# Designing a minibinder for a halobacterial ArsR-family regulator

The target is an ArsR-family transcriptional regulator from Halobacteria.

Target sequence: MSASDAEAVNDDPSIDRWERVRDLPPSAKLVAKVLEYEETLSQSELAEETLLPPRTVRYALTRLEEADAVESRFSFTDARKRLYTLAL

Starting binder sequence: SNPMEQKAADAFDKLLKILSKIKPEEGASIMIAILDRVMNTLDEIEAVLGVDYSEYSNKLMSIKEKSEKGEISNEELKEQAVKTLKEIIKKLRQ

All structures and binding effects here are computed predictions, not experimental findings.

1. How does the binder edit set I22M+A28G+S29N compare with the starting design, the first reference? Predicted binding is weaker. In the binder's second helix, N29 loses serine's hydrogen bond to target K29, while M22 in the preceding loop only grazes target K33, where isoleucine packed. Glycine may also loosen the helix, but the edits cannot be judged separately.

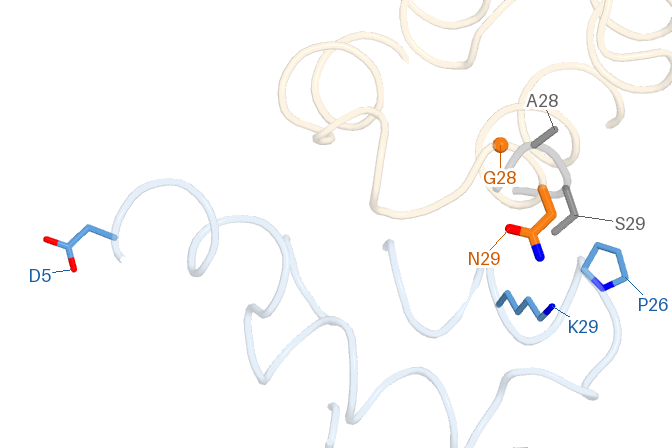
S29N and A28G are shown with target D5, P26 and K29, with old side chains gray, new ones orange and target residues blue. Only one of the repeated predictions is pictured each time, with dashes for its possible hydrogen bonds; the text counts only contacts that most of the models share.

2. What does G27N+A28N do where the loop enters the second helix? Computed binding goes down sharply. Neither original residue holds a steady contact, yet binder E26 loses its salt bridge to target K33, and S29 its hydrogen bond to target K29. The turn may depend on glycine's flexibility to position these neighbors.

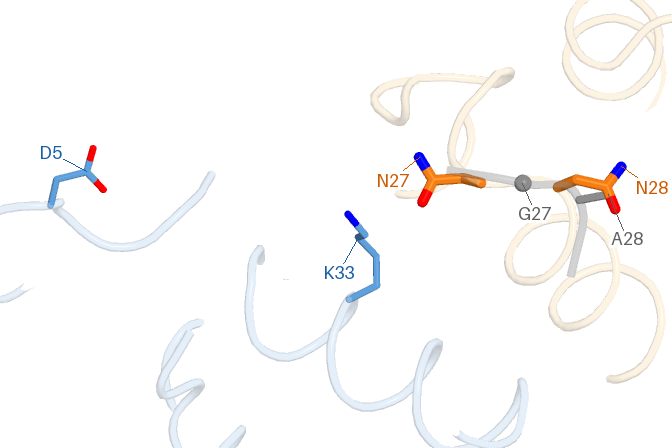
G27N and A28N are shown with target D5 and K33.

3. How does K14R+K23R+I34T fare? It comes out far behind in the prediction, with no reliable placement on the target. In the reference, binder K14 pairs with target E49 and I34 packs against target L30. The arginines preserve charge, so the smaller, more polar T34 is a plausible but unproven cause.

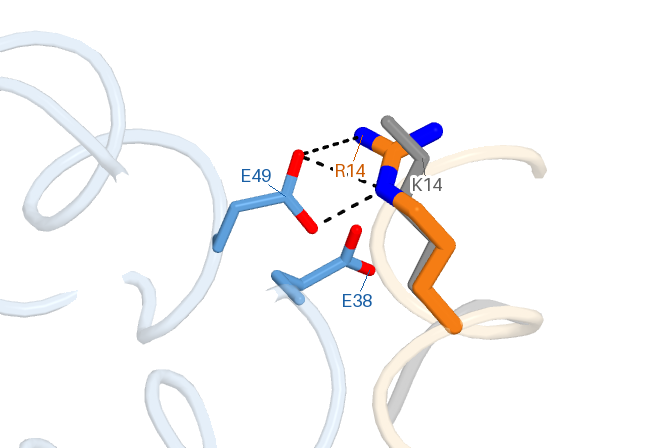
K14R is shown with target E38 and E49.

4. What happens with E25D+E26D in the loop? The pair is computed to be unfavorable. Binder position 25 stays off the target and D26 keeps the salt bridge to target K33, but binder I22 stops packing against that lysine. Shorter acids may shift the loop.

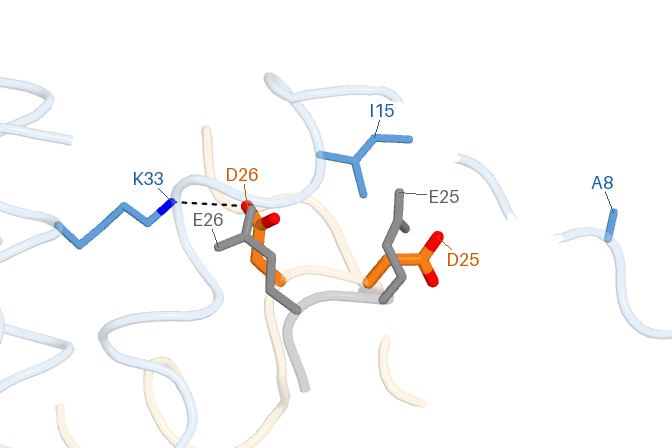
E26D and E25D are shown with target A8, I15 and K33.

5. What is the effect of A33V+R37T+L49E in the second helix? Predicted binding is stronger, and this candidate becomes the reference. Where alanine brushed target P26, V33 packs against target P26 and L30. T37 gives up arginine's packing on target L52 but keeps L51, and its backbone hydrogen bonding extends from target L51 to T50. Binder S29 also settles against target P26, while E49 makes no steady contact. Compact side chains may fit this surface more closely, though no edit can take sole credit.

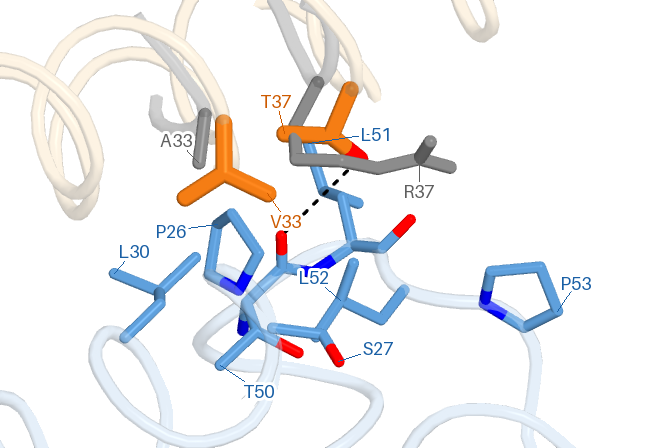
R37T and A33V are shown with target P26, S27, L30 and T50 through P53.

6. What follows from V33K alone? It is predicted to be harmful. The binder's lysine lies against target P26 and S27 instead of P26 and L30, and binder T37 loses its backbone hydrogen bonds. A long, charged side chain seems less suited than valine to this nonpolar patch.

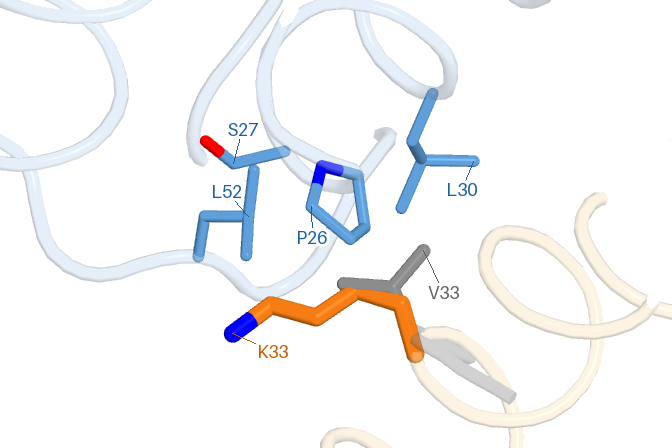
V33K is shown with target P26, S27, L30 and L52.

7. And with I22L+V33K? Computed binding falls far below the reference. Binder L22 gains packing against target K33, but the losses seen with V33K recur, and binder L15 also leaves target L51. An added loop contact apparently cannot offset disruption along the helices.

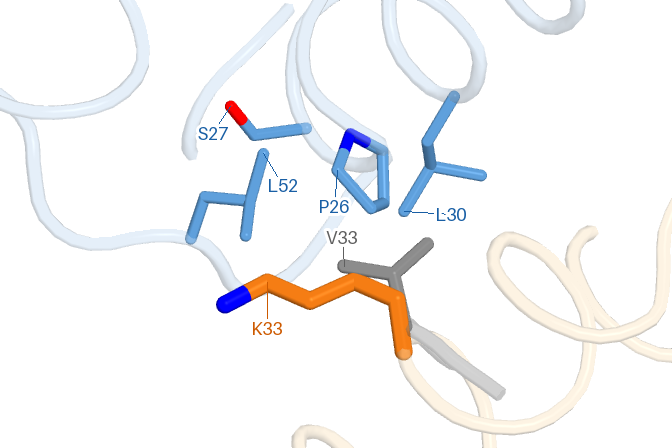
V33K is shown with target P26, S27, L30 and L52.

8. Where does F12W+E26D land? It comes out well behind in the prediction. Binder W12, in the first helix, still packs on target L51, but L15 no longer does, and D26 loses the salt bridge to target K33. Binder V33 also leaves target L30, and T37 loses its bond to target T50. The larger ring may displace its neighbors, though the shorter acid could contribute.

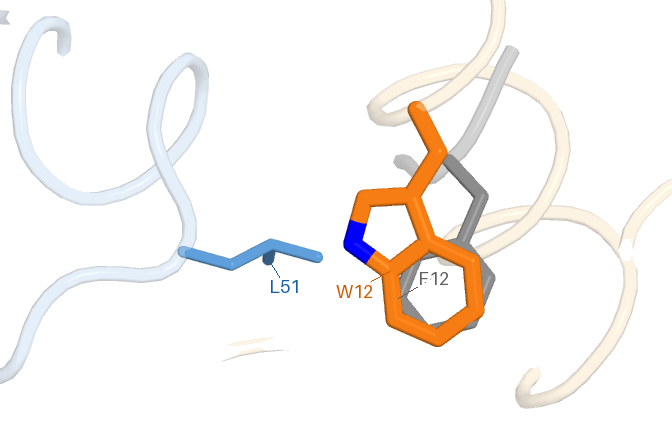
F12W is shown with target L51.

9. What does L15K do in the first helix? Predicted binding is much weaker, and no dependable bound arrangement emerges. The binder's leucine packs against target T50 and L51, so lysine probably puts a charge where nonpolar contact is needed.

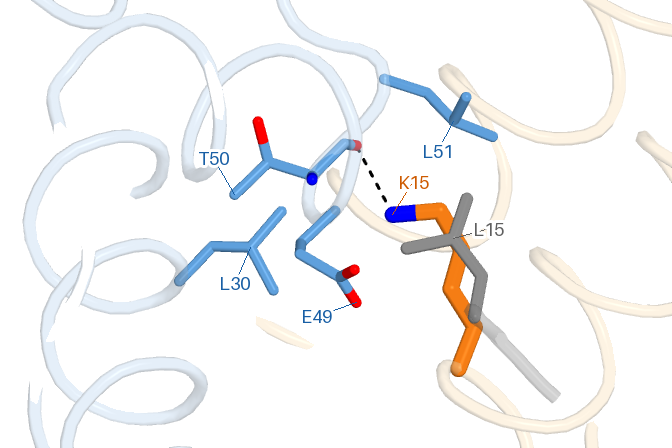
L15K is shown with target L30, E49, T50 and L51.

10. How does I30E+T37W compare? It is computed to be strongly unfavorable, and its position on the target is uncertain. Binder I30 normally packs against target K29, L30 and K33, while T37 sits against target L51. Burying an acid or crowding in a large ring could each explain the result.

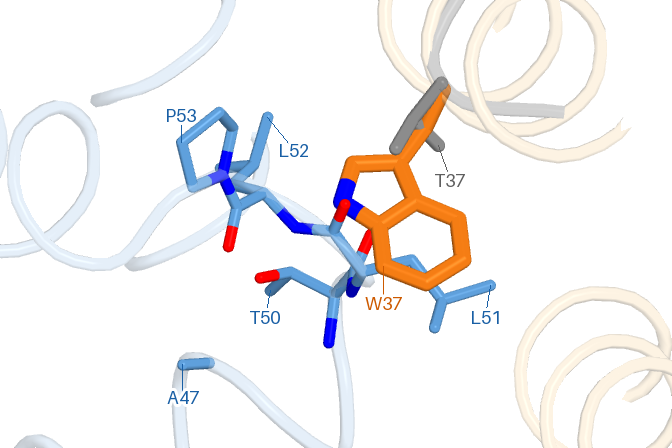
T37W, laid onto the reference's pose, is shown with target A47 and T50 through P53.

11. What comes of K14R+S29L? Computed binding goes down. Binder R14 retains the salt bridge to target E49, and L29 packs on target P26 as serine did. Binder T37 trades its hydrogen bond to target L51 for packing on L52, a small change that does not clearly explain the decline.

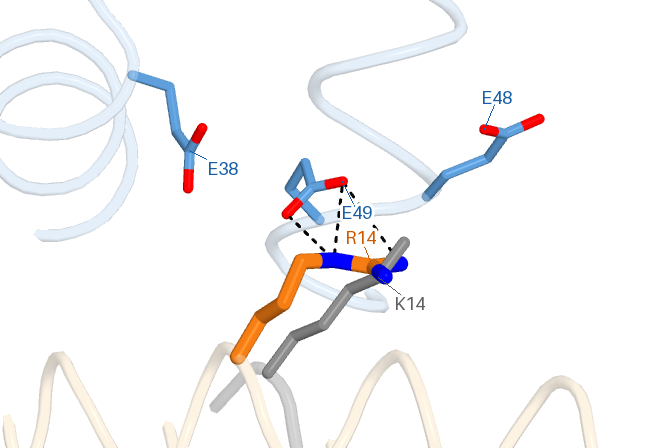
K14R is shown with target E38, E48 and E49.

12. What about I34R alone? The edit is predicted to be very harmful, leaving no credible docking arrangement. Binder I34 packs against target L30. Together with the earlier candidate containing threonine here, this suggests that the position needs a hydrophobic side chain.

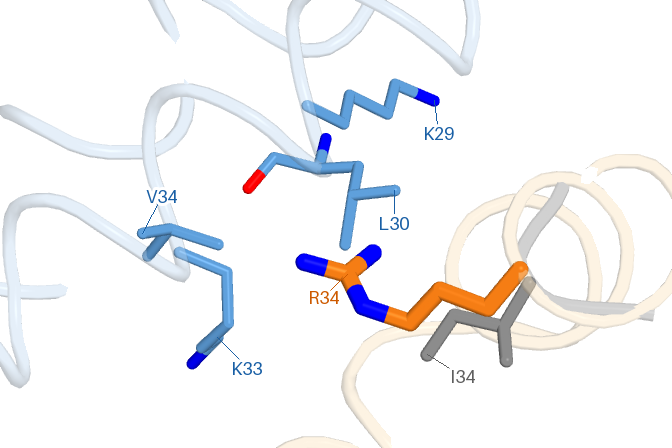
I34R, laid onto the reference's pose, is shown with target K29, L30, K33 and V34.

13. How does K14R+L15P+I30L turn out? Predicted binding is weaker. Binder R14 and L30 keep their predecessors' partners, but P15 holds only target L51, losing T50. Binder A11 leaves target L51, and T37 exchanges its backbone hydrogen bonds for packing on target L52. Proline may distort the first helix, though its effect is not isolated.

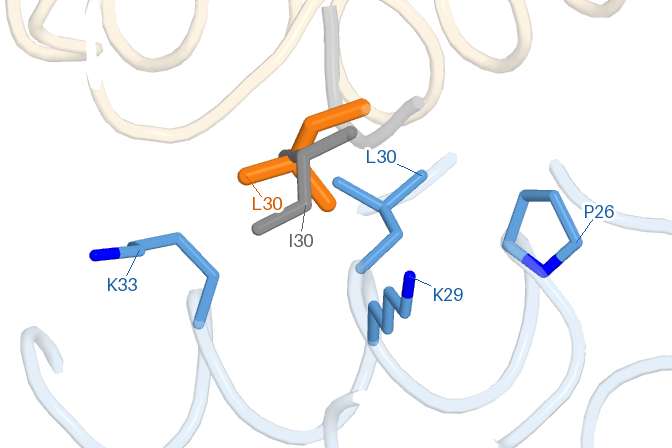
I30L is shown with target P26, K29, L30 and K33.

14. What is the result of F12M+I30D? The candidate trails far behind in the prediction and finds no convincing placement. It removes the binder's aromatic ring from target L51 and puts an acid beside target L30. Although target K29 and K33 are close, binder position 30 probably needs to pack on their carbon chains more than to complement their charge.

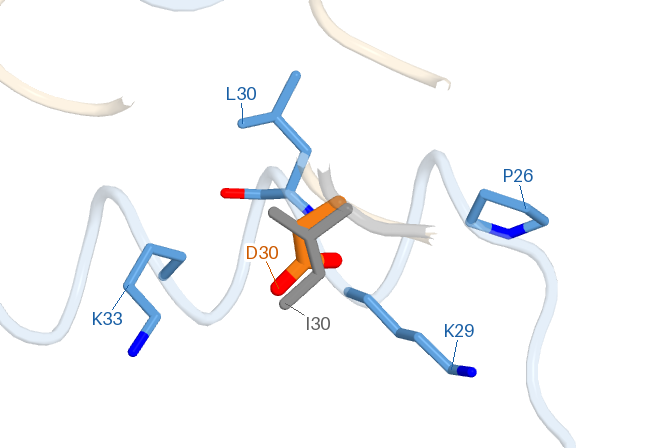
I30D, laid onto the reference's pose, is shown with target P26, K29, L30 and K33.

15. What does K14E+E26Q bring? Computed binding drops steeply, and the complex cannot be modelled with confidence. The edits remove the charge pairing of binder K14 with target E49 and of binder E26 with target K33. The new E14 may also be repelled by target E38 and E49.

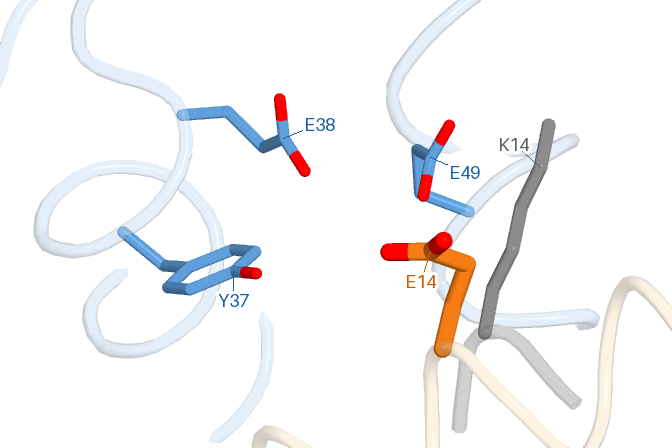
K14E is shown with target Y37, E38 and E49.

16. How does E26R+I30F perform? It is computed to be highly unfavorable, with no trustworthy binding geometry. Binder R26 brings a positive charge where glutamate paired with target K33, and F30 adds bulk where isoleucine met target K29, L30 and K33. Either repulsion or crowding could be responsible.

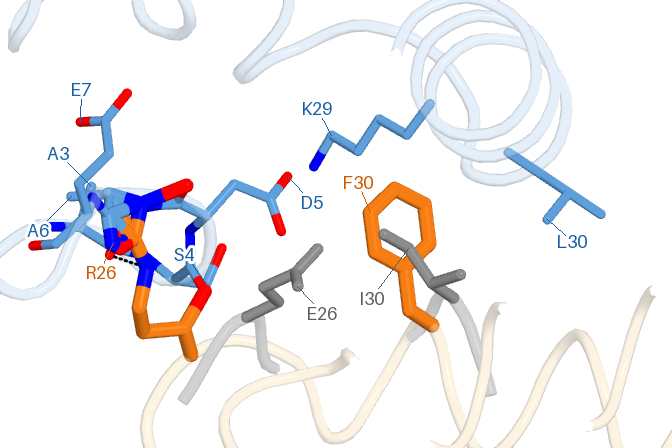
I30F and E26R are shown with target A3 through E7, K29 and L30.

17. What happens with P3M+A28P, near the starts of the first and second helices? The candidate comes out ahead in the prediction and becomes the reference. Neither binder position touches the target steadily before or after, so contacts do not explain the gain. Proline is often tolerated in a helix's first turn and might steady the adjoining loop.

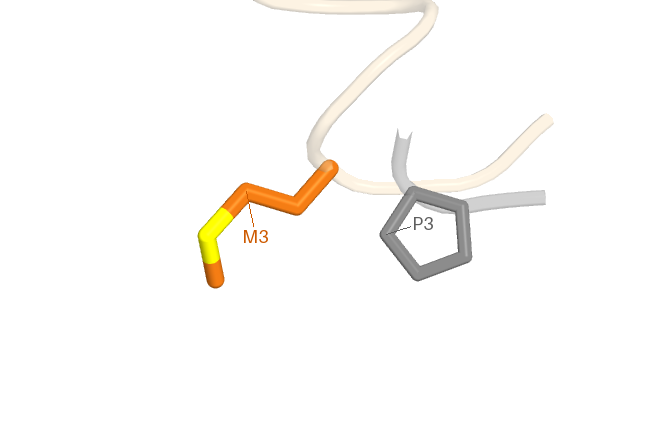
P3M is shown, with no target residue close enough to draw.

18. What does K14M do by itself? It is predicted to be helpful and is carried into the new reference. Binder M14 gives up the salt bridge to target E49 and packs against target Y37 and E38. Binder L15 gains contact with target L30, and I18 with target K33. A flexible, uncharged side chain seems to seat the first helix better, outweighing the lost charge pair.

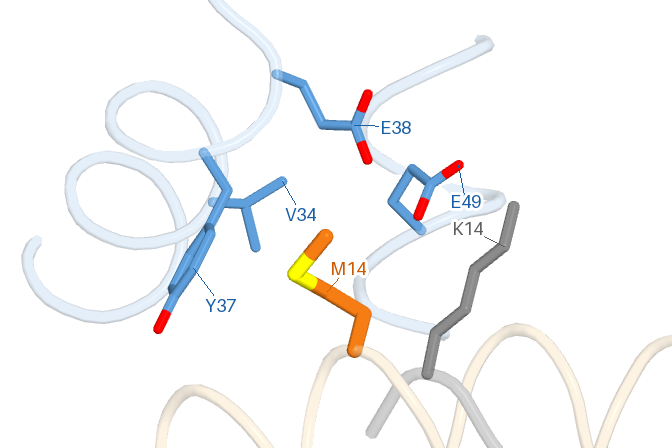
K14M is shown with target V34, Y37, E38 and E49.

19. How does I22V+I30F compare? Predicted binding is much weaker. Binder V22 loses a faint touch on target K33, while F30 adds target P26 to its partners and K21 gains a hydrogen bond to target Y37. However, the binder's E26 salt bridge disappears, as does the packing of S29 on target P26 and of I34 on target L30. The ring may win its own contact by displacing its neighbors.

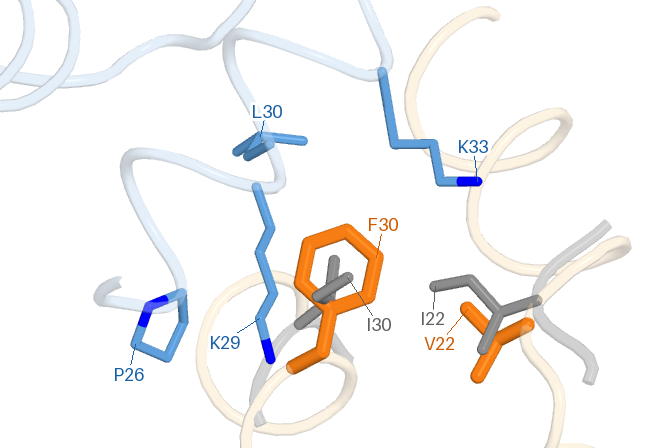
I30F and I22V are shown with target P26, K29, L30 and K33.

The best design is candidate 18, which carries P3M+K14M+A28P+A33V+R37T+L49E. Its predicted binding is far stronger than the starting design's, and its interface is modelled with confidence.

Final binder sequence: SNMMEQKAADAFDMLLKILSKIKPEEGPSIMIVILDTVMNTLDEIEAVEGVDYSEYSNKLMSIKEKSEKGEISNEELKEQAVKTLKEIIKKLRQ

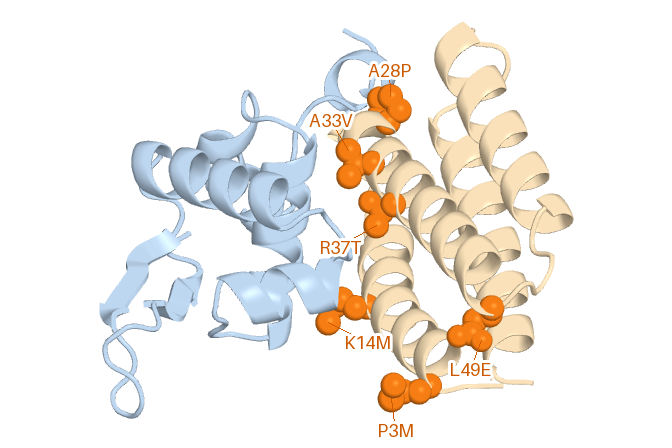
The final complex is shown with the target pale blue, the binder pale orange and side chains that differ from the start as orange spheres.

For this target, the predictions favor a closely fitted, mostly nonpolar face across two binder helices. Target L30 is central, meeting binder L15, I18, I30 and I34, all aliphatic. Target L51 is covered by binder A11, F12, T37 and T41. Target Y37 meets binder M14, K17, I18 and K21, with methionine preferred to lysine at 14. Target P26 takes the compact binder S29 and V33. In the loop, the favored designs keep G27 and pair E26 with target K33.

The predictions argue most directly against positive charge at binder positions 15, 33 and 34. With less certainty, since these edits came in combinations, they also disfavor acids at 14 and 30, larger rings at 12, 30 and 37, proline at 15, and shortening, neutralizing or reversing the charged side chain at 26.